The target is a cupin domain-containing protein from the Terrabacteria group.

Target sequence: MAGQQVTSLDAPDQVLDMERGRFDIVHIAGGGVGRATFQPGWKWSEHEKPVVGGGDYCEAPHFLYVATGRLHVVMSDGDEVELKAGDIATIPAGHDGWVVGDEPVTMIDFGGVAKPF

Starting minibinder: SEERFRRRLREFRRRLRRYGRGEPGIAAFELEVDHAHIMKEGKRYMSEEEKEELKEEFERILREAR

Structure prediction before any mutation:
Amino acid sequence: MAGQQVTSLDAPDQVLDMERGRFDIVHIAGGGVGRATFQPGWKWSEHEKPVVGGGDYCEAPHFLYVATGRLHVVMSDGDEVELKAGDIATIPAGHDGWVVGDEPVTMIDFGGVAKPF
Amino acid sequence: SEERFRRRLREFRRRLRRYGRGEPGIAAFELEVDHAHIMKEGKRYMSEEEKEELKEEFERILREAR
């Protein structure tokens, strides 16, 4: 190990803004770590898809810690899971998702530095 | 400037292709964010044909890396 590395999502290297949402990225440990902040009413296919481009589903696999809120996820094959604060989840490529309820969702995505699947 | 945009686009394509080959250290969500910024800035600098070609390459590589 090459020593300590410290950075902060409060001073991100990249930011993506979208309607009802924001994604912050820092680069550390040879990869990217993201923070998603999604407001009530956010849906990937409505609010993120138009900004990032690509196909009908999110093709980014995720390795998540959910800090706040509830997020419903549907896979392209129809499988579903609902995430809530405190959850750790792996989400394969090929999904849509949306905020459930009236609390914002905040999540940390470690998929750029760790591949659990 | 267009020169800076073209350098950024070349770098994005290299990273995208590295990701498609399975190289570690590149997250798909980083490429999605990069793609979003490239497409926004590229409204000024890319032809419709260039934009379509990039979109197709991006979609294909992300889908195939599953």
């Amino acid at each position: 190990m090459a020593g300590q590395q410290v950075t902060s999502l409060d001073a991100p290297d990249q930011v993506l803004d979208m309607e009802r949402g924001r994604f912050d990225i820092v680069h550390i440990a040879g990869g990217g770590v993201g923070r998603a902040t999604f407001q009530p009413g956010w849906k990937w296919s409505e609010h993120e898809k138009p900004v990032v481009g690509g196909g009908d589903y999110c093709e980014a696999p995720h390795f998540l810690y959910v800090a706040t809120g509830r997020l419903h996820v549907v896979m392209s094959d129809g499988d579903e899971v609902e995430l809530k604060a405190g959850d750790i989840a792996t989400i394969p490529a090929g999904h849509d998702g949306w905020v459930v309820g009236d609390e914002p969702v905040t999540m940390i995505d470690f998929g750029g530095v760790a591949k659990p699947f | 400037s267009e020169e800076r945009f073209r350098r950024r686009l070349r770098e994005f394509r290299r990273r995208l292709r590295r990701y498609g080959r399975g190289e570690p250290g590149i997250a798909a969500f980083e490429l999605e964010v990069d793609h979003a910024h490239i497409m926004k800035e590229g409204k000024r600098y890319m032809s419709e044909e260039e934009k379509e070609e990039l979109k197709e390459e991006f979609e294909r590589i992300l889908r195939e890396a599953r």

All structures and binding outcomes here are computed predictions, with no experimental measurements behind them.

If I change the binder's isoleucine 26 to valine and lysine 55 to asparagine, does predicted binding go down?

Result: No, it goes up, and this variant becomes the incumbent, the best design so far. Loop position 26 makes no steady target contact either way. In helix 3, Lys55 only grazes the target's Gly54, whereas Asn55 hydrogen-bonds to its backbone. A short amide plausibly suits this exposed glycine loop, though the changes are not tested separately.

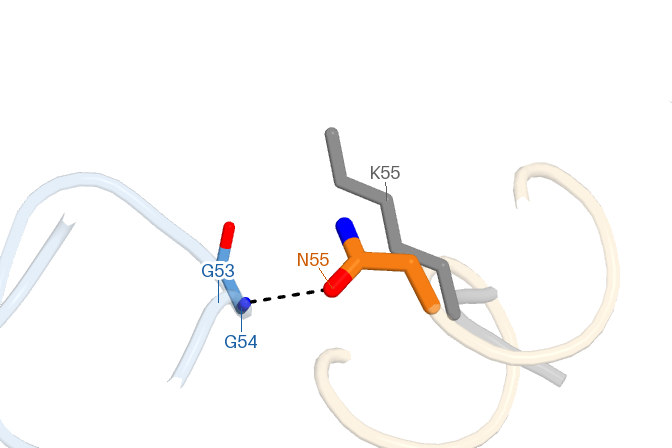
Lysine 55 to asparagine near Gly53 and Gly54, with the old side chain gray, the new one orange and target residues blue. Here and below, any dashes link polar atoms that lie close in one sampled model; the discussion ignores those that don't recur across predictions.

Does changing alanine 27 to methionine and histidine 35 to tyrosine sacrifice predicted binding strength?

Result: Yes, severely, and the incumbent stays. Loop residue Ala27 brushes the target's Gly112, while His35 in helix 2 bonds to the Val52 backbone and touches Gly53. The variant has no reliable placement on the target, so contacts cannot explain the loss.

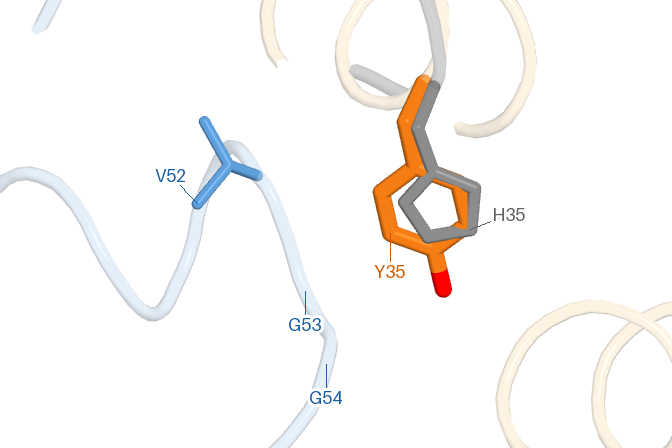
Histidine 35 to tyrosine, overlaid on the earlier pose beside target Val52, Gly53 and Gly54.

What does changing aspartate 34 to leucine and phenylalanine 58 to methionine do to predicted affinity?

Result: It lowers it sharply, leaving no convincing bound structure, and both changes are dropped. Asp34 in helix 2 hydrogen-bonds to the target's Gln14, which a leucine side chain cannot do. Phe58 in helix 3 lies against Gly53 and Gly54. Either change could be responsible.

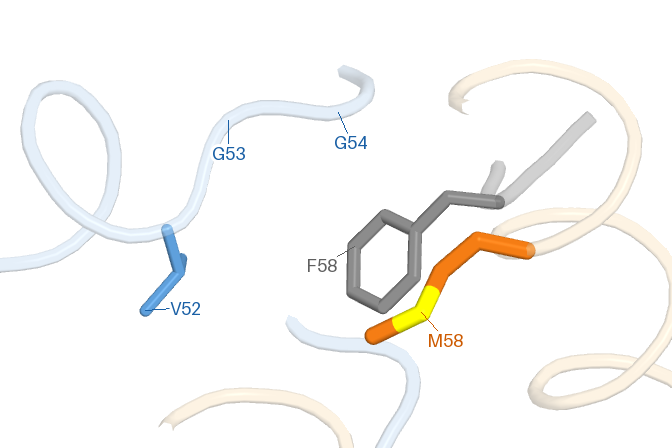
Phenylalanine 58 to methionine near target Val52, Gly53 and Gly54.

If I change glutamate 30 to leucine, aspartate 34 to glutamate and alanine 36 to glycine, does modelled binding go down?

Result: Yes, it drops steeply, the binder's placement becomes uncertain, and the incumbent stands. All three sit in helix 2, where Glu30 bonds to the target's His27 and touches Ile25, Asp34 bonds to Gln14, and Ala36 meets Val51 and Val52. Leucine removes a polar group, glutamate shifts one outward and glycine tends to loosen helices, so each may contribute.

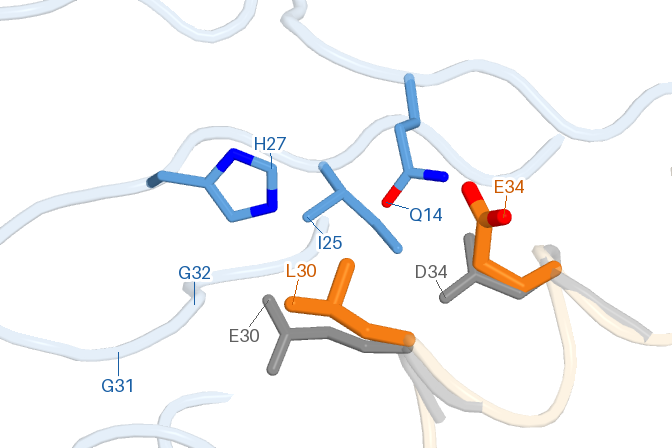
Glutamate 30 to leucine and aspartate 34 to glutamate, overlaid on the earlier pose near target Gln14, Ile25 and His27.

Does changing asparagine 55 to valine sacrifice predicted binding strength?

Result: Yes, strength is sacrificed, so Asn55 stays. Valine cannot supply the hydrogen bond to the target's Gly54 backbone and finds no other lasting contact. As the only change, it supports the inference that the short amide matters here.

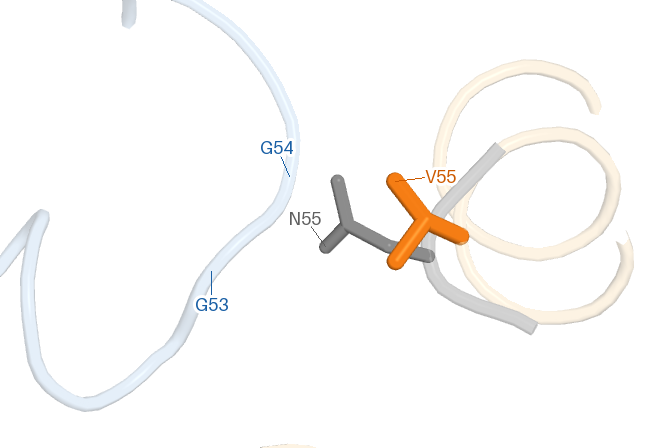
Asparagine 55 to valine beside target Gly53 and Gly54.

What does changing alanine 36 to isoleucine and histidine 37 to tryptophan do to expected affinity?

Result: It lowers it greatly, with no dependable bound structure, and neither change is kept. In helix 2, Ala36 fits against the target's Val51 and Val52, and His37 bonds to the Val15 backbone. Larger side chains may crowd this stretch, although that remains a guess.

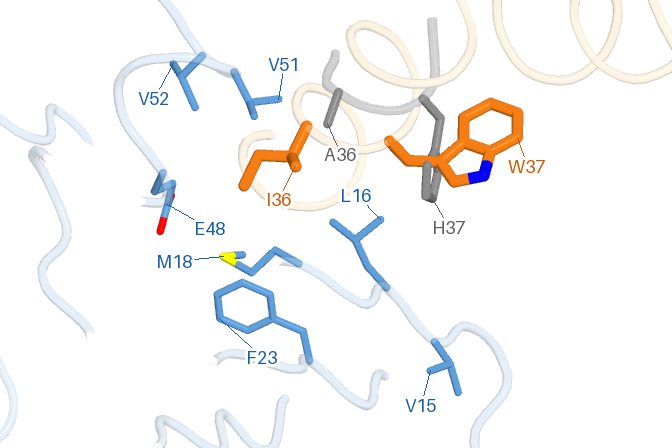
Alanine 36 to isoleucine and histidine 37 to tryptophan near target Val15, Leu16, Val51 and Val52.

If I change glutamate 32 to glutamine, histidine 35 to tyrosine and phenylalanine 58 to lysine, does predicted binding go down?

Result: No, it goes up, and all three enter the incumbent. In helix 2, Gln32 keeps contact with the target's Val52 while removing a negative charge near Glu48, probably easing repulsion. Tyr35 rests on Val52 but gives up histidine's bond to its backbone. Lys58 now bonds to that backbone in place of phenylalanine's packing on the glycines. This handover might explain why Tyr35 is tolerated here, but no change can be credited alone.

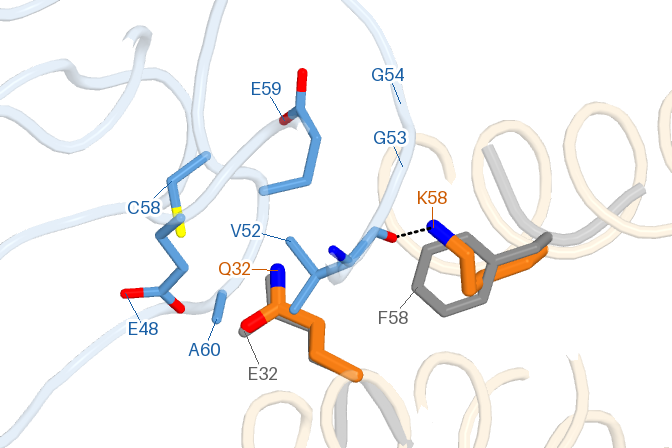
Glutamate 32 to glutamine and phenylalanine 58 to lysine near target Glu48, Val52, Gly53 and Gly54.

Does changing glutamine 32 to isoleucine and leucine 62 to histidine sacrifice computed binding strength?

Result: Yes, a great deal, and the incumbent is unchanged. Ile32 reaches the target's Ala60 as well as Val52, but His62 in helix 3 loses leucine's contact with the target's Glu59. The binder's Glu30, Asn55 and Lys58 also lose their bonds to the target backbone. The added packing, here and elsewhere, apparently fails to compensate.

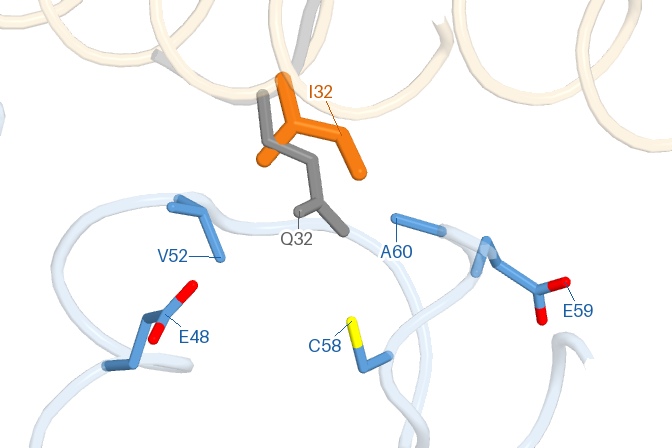
Glutamine 32 to isoleucine near target Glu48, Val52 and Ala60.

What does changing tyrosine 35 to aspartate, alanine 36 to glycine and glutamate 59 to threonine do to predicted affinity?

Result: It lowers it drastically, no trustworthy complex emerges, and the variant is discarded. It removes the ring resting on the target's Val52 and the methyl group skimming Leu16 and Val51. In helix 3, it replaces the binder's Glu59, which touches Gly54 but sits near the target's own Glu59. Any relief of repulsion may be outweighed by lost packing or less stable helices.

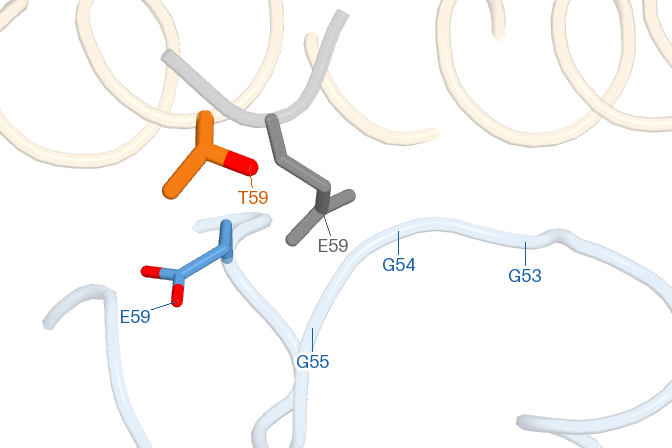
Glutamate 59 to threonine near target Gly53, Gly54, Gly55 and Glu59.

If I change alanine 27 to methionine and lysine 51 to leucine, does expected binding go down?

Result: No, it goes up, giving a new incumbent. Where Ala27 merely brushes the target's Gly112, Met27 spreads across Gly31, Gly32 and Gly112, a surface whose lack of side chains leaves room for a flexible nonpolar group. The binder's Glu30 trades its Gly32 bond for one to Gln14, and Asn55 switches from Gly54 to Gly53. Position 51 in helix 3 has no steady contact, so methionine is the likelier contributor. Its earlier failure alongside Tyr35 suggests that context matters.

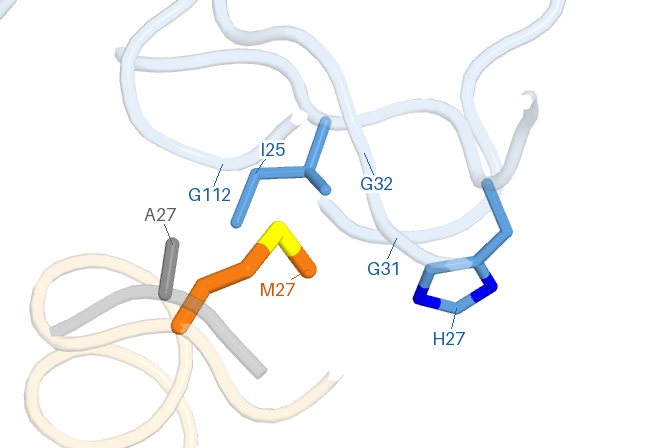
Alanine 27 to methionine near target Gly31, Gly32 and Gly112.

Does changing methionine 27 to serine and asparagine 55 to lysine sacrifice modelled binding strength?

Result: Yes, heavily, so the incumbent remains. Ser27 only skims the target's Gly111 and Gly112, and Lys55 loses asparagine's packing and backbone bond at Gly53. The binder's Glu30 also lets go of Gln14. Both glycine-rich patches lose contact, and their shares of the damage cannot be separated.

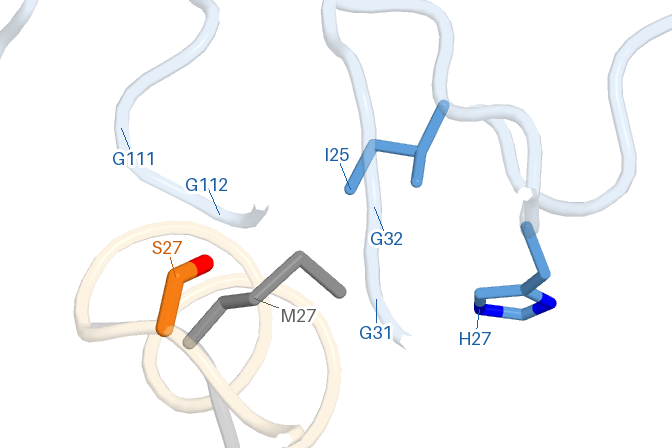
Methionine 27 to serine near target Gly31, Gly32, Gly111 and Gly112.

What does changing glutamate 30 to lysine, asparagine 55 to glutamine and glutamate 59 to leucine do to computed affinity?

Result: It lowers it substantially, and none is retained. Lys30 still bonds to the target's Gln14 but loses the His27 bond and Ile25 contact. Gln55, longer than asparagine, hardly reaches a contact with Gly53 or Gly54. Leu59 removes the like-charge pairing but also a bond to the Gly55 backbone. The lost hydrogen bonds together offer a plausible explanation.

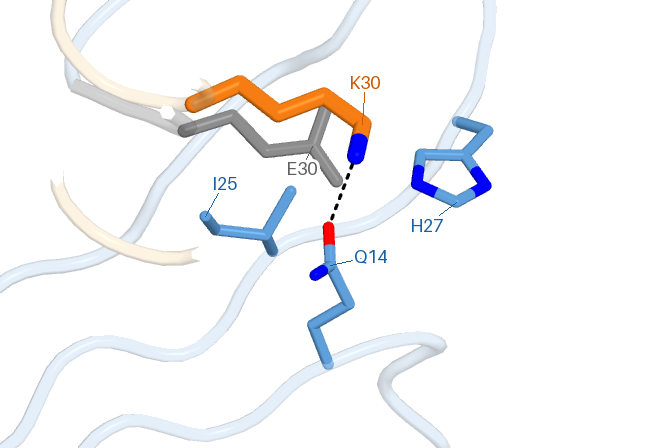
Glutamate 30 to lysine beside target Gln14, Ile25 and His27.

If I change leucine 9 to valine, does predicted binding go down?

Result: No, it goes up, and Val9 joins the incumbent. Neither residue at this helix 1 position makes steady target contact. The binder's Glu59 no longer sits close to the target's Glu59, hinting at an indirect shift, but direct contacts do not explain the gain.

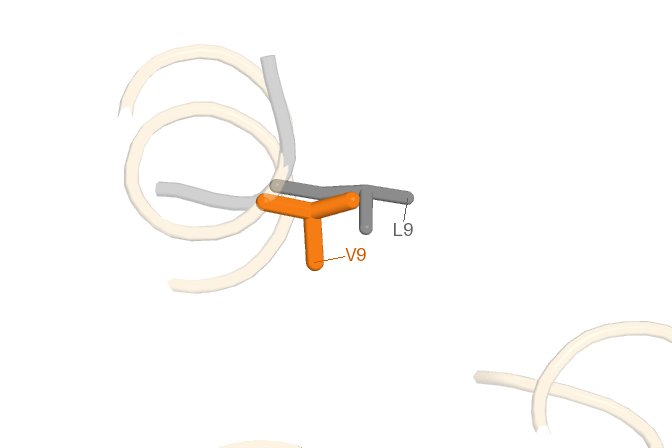
Leucine 9 to valine, with no target residue close enough to draw.

Does changing phenylalanine 29 to isoleucine sacrifice expected binding strength?

Result: Yes, by a wide margin, so Phe29 stays. From helix 2, its ring contacts the target's Phe23, Ile25, Asp109 and Gly112, while isoleucine keeps only Phe23. Being hydrophobic is apparently insufficient, and the pocket seems to need the ring's breadth and reach.

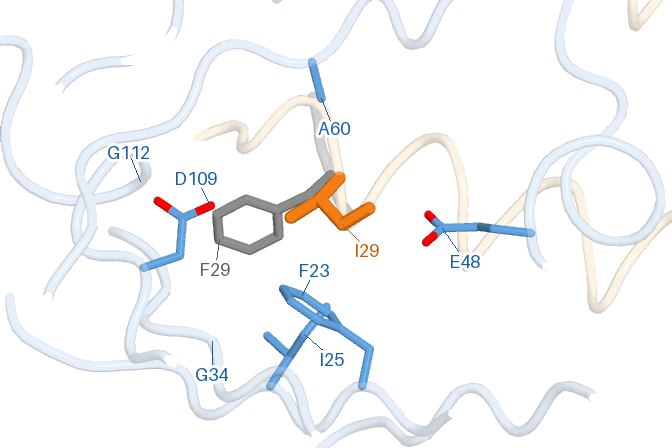
Phenylalanine 29 to isoleucine among target Phe23, Ile25, Asp109 and Gly112.

What does changing aspartate 34 to alanine do to modelled affinity?

Result: It lowers it, and Asp34 is kept. Alanine cannot bond to the target's Gln14, and the binder's Glu30 loses its own bond to that residue too. This suggests the two carboxylates form a small network around Gln14.

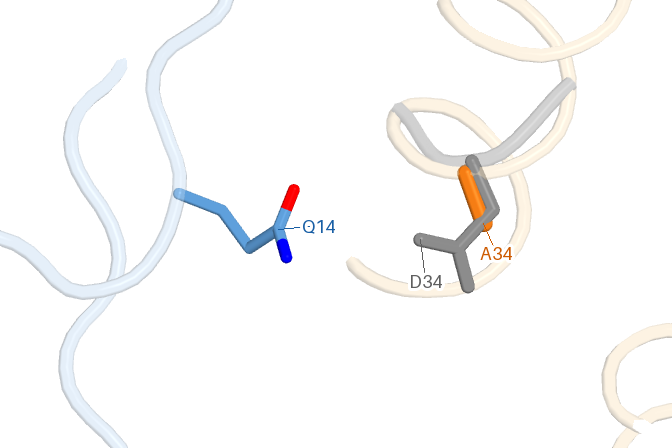
Aspartate 34 to alanine beside target Gln14.

If I change leucine 62 to tyrosine, does predicted binding go down?

Result: Yes, it falls a long way, and the incumbent holds. Tyr62 still touches the target's Glu59, and the binder's Phe29 even gains contacts. However, Glu30 loses its Gln14 bond, Gln32 leaves Val52 and Tyr35 leaves Gly53. The bulkier ring may shift how the binder sits.

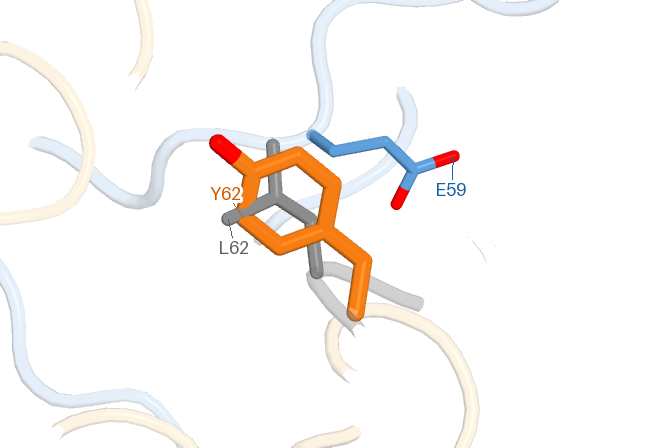
Leucine 62 to tyrosine beside target Glu59.

Does changing arginine 8 to tyrosine and proline 24 to leucine sacrifice computed binding strength?

Result: Yes, strength falls, and both are set aside. Tyr8 in helix 1 grazes the target's Gln14, where arginine has no steady contact. Leu24 rests on Ala114 and Lys115, where proline only brushes Ala114. These added contacts do not explain the loss, though removing proline may loosen the binder's loop.

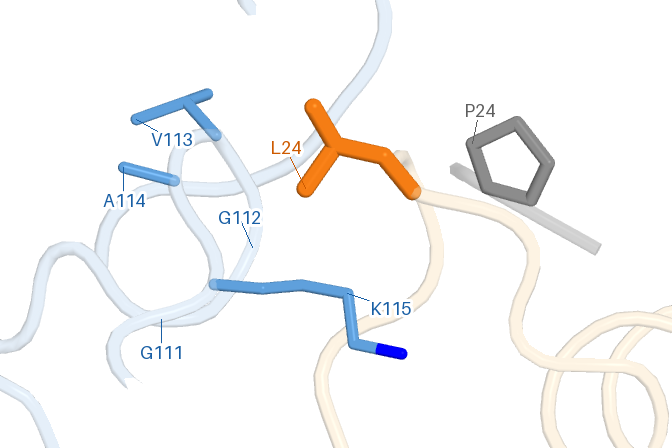
Proline 24 to leucine near target Ala114 and Lys115.

The best design overall carries Val9, Val26, Met27, Gln32, Tyr35, Leu51, Asn55 and Lys58. It is predicted to bind far better than the starting design, with a confidently modelled interface.

Final sequence: SEERFRRRVREFRRRLRRYGRGEPGVMAFELQVDYAHIMKEGKRYMSEEELEELNEEKERILREAR

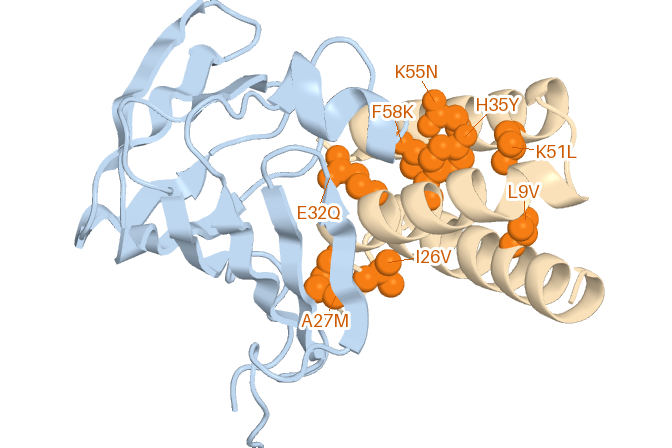
The final complex, with the target pale blue, the binder pale orange and side chains that differ from the start as orange spheres.

The predictions favor a nonpolar center on binder helix 2, with a broad aromatic Phe29 against the target's Phe23 and Ile25, Val33 on Leu16 and Ile25, and a small Ala36 beside Val51 and Val52. Around it they favor hydrogen-bonding groups: Glu30 and Asp34 for the target's Gln14, Glu30 also for His27, and His37 for the Val15 backbone.

The target's glycine-rich patches appear to suit a flexible methionine at binder position 27 and a short amide at 55. Near the target's Glu48 and Val52, neutral Gln32, aromatic Tyr35 and backbone-bonding Lys58 are favored as a set. The target's Glu59 is met by the binder's Leu62 and Arg63 and forms a salt bridge with Arg66.

The predictions argue against losing the ring at binder position 29, removing the carboxylate at 34, putting valine at 55 or enlarging Leu62 to tyrosine. Less certainly, since other changes came with them, they also disfavor glycine or bulk at 36, longer side chains at 55, and extra packing that comes at the expense of existing hydrogen bonds.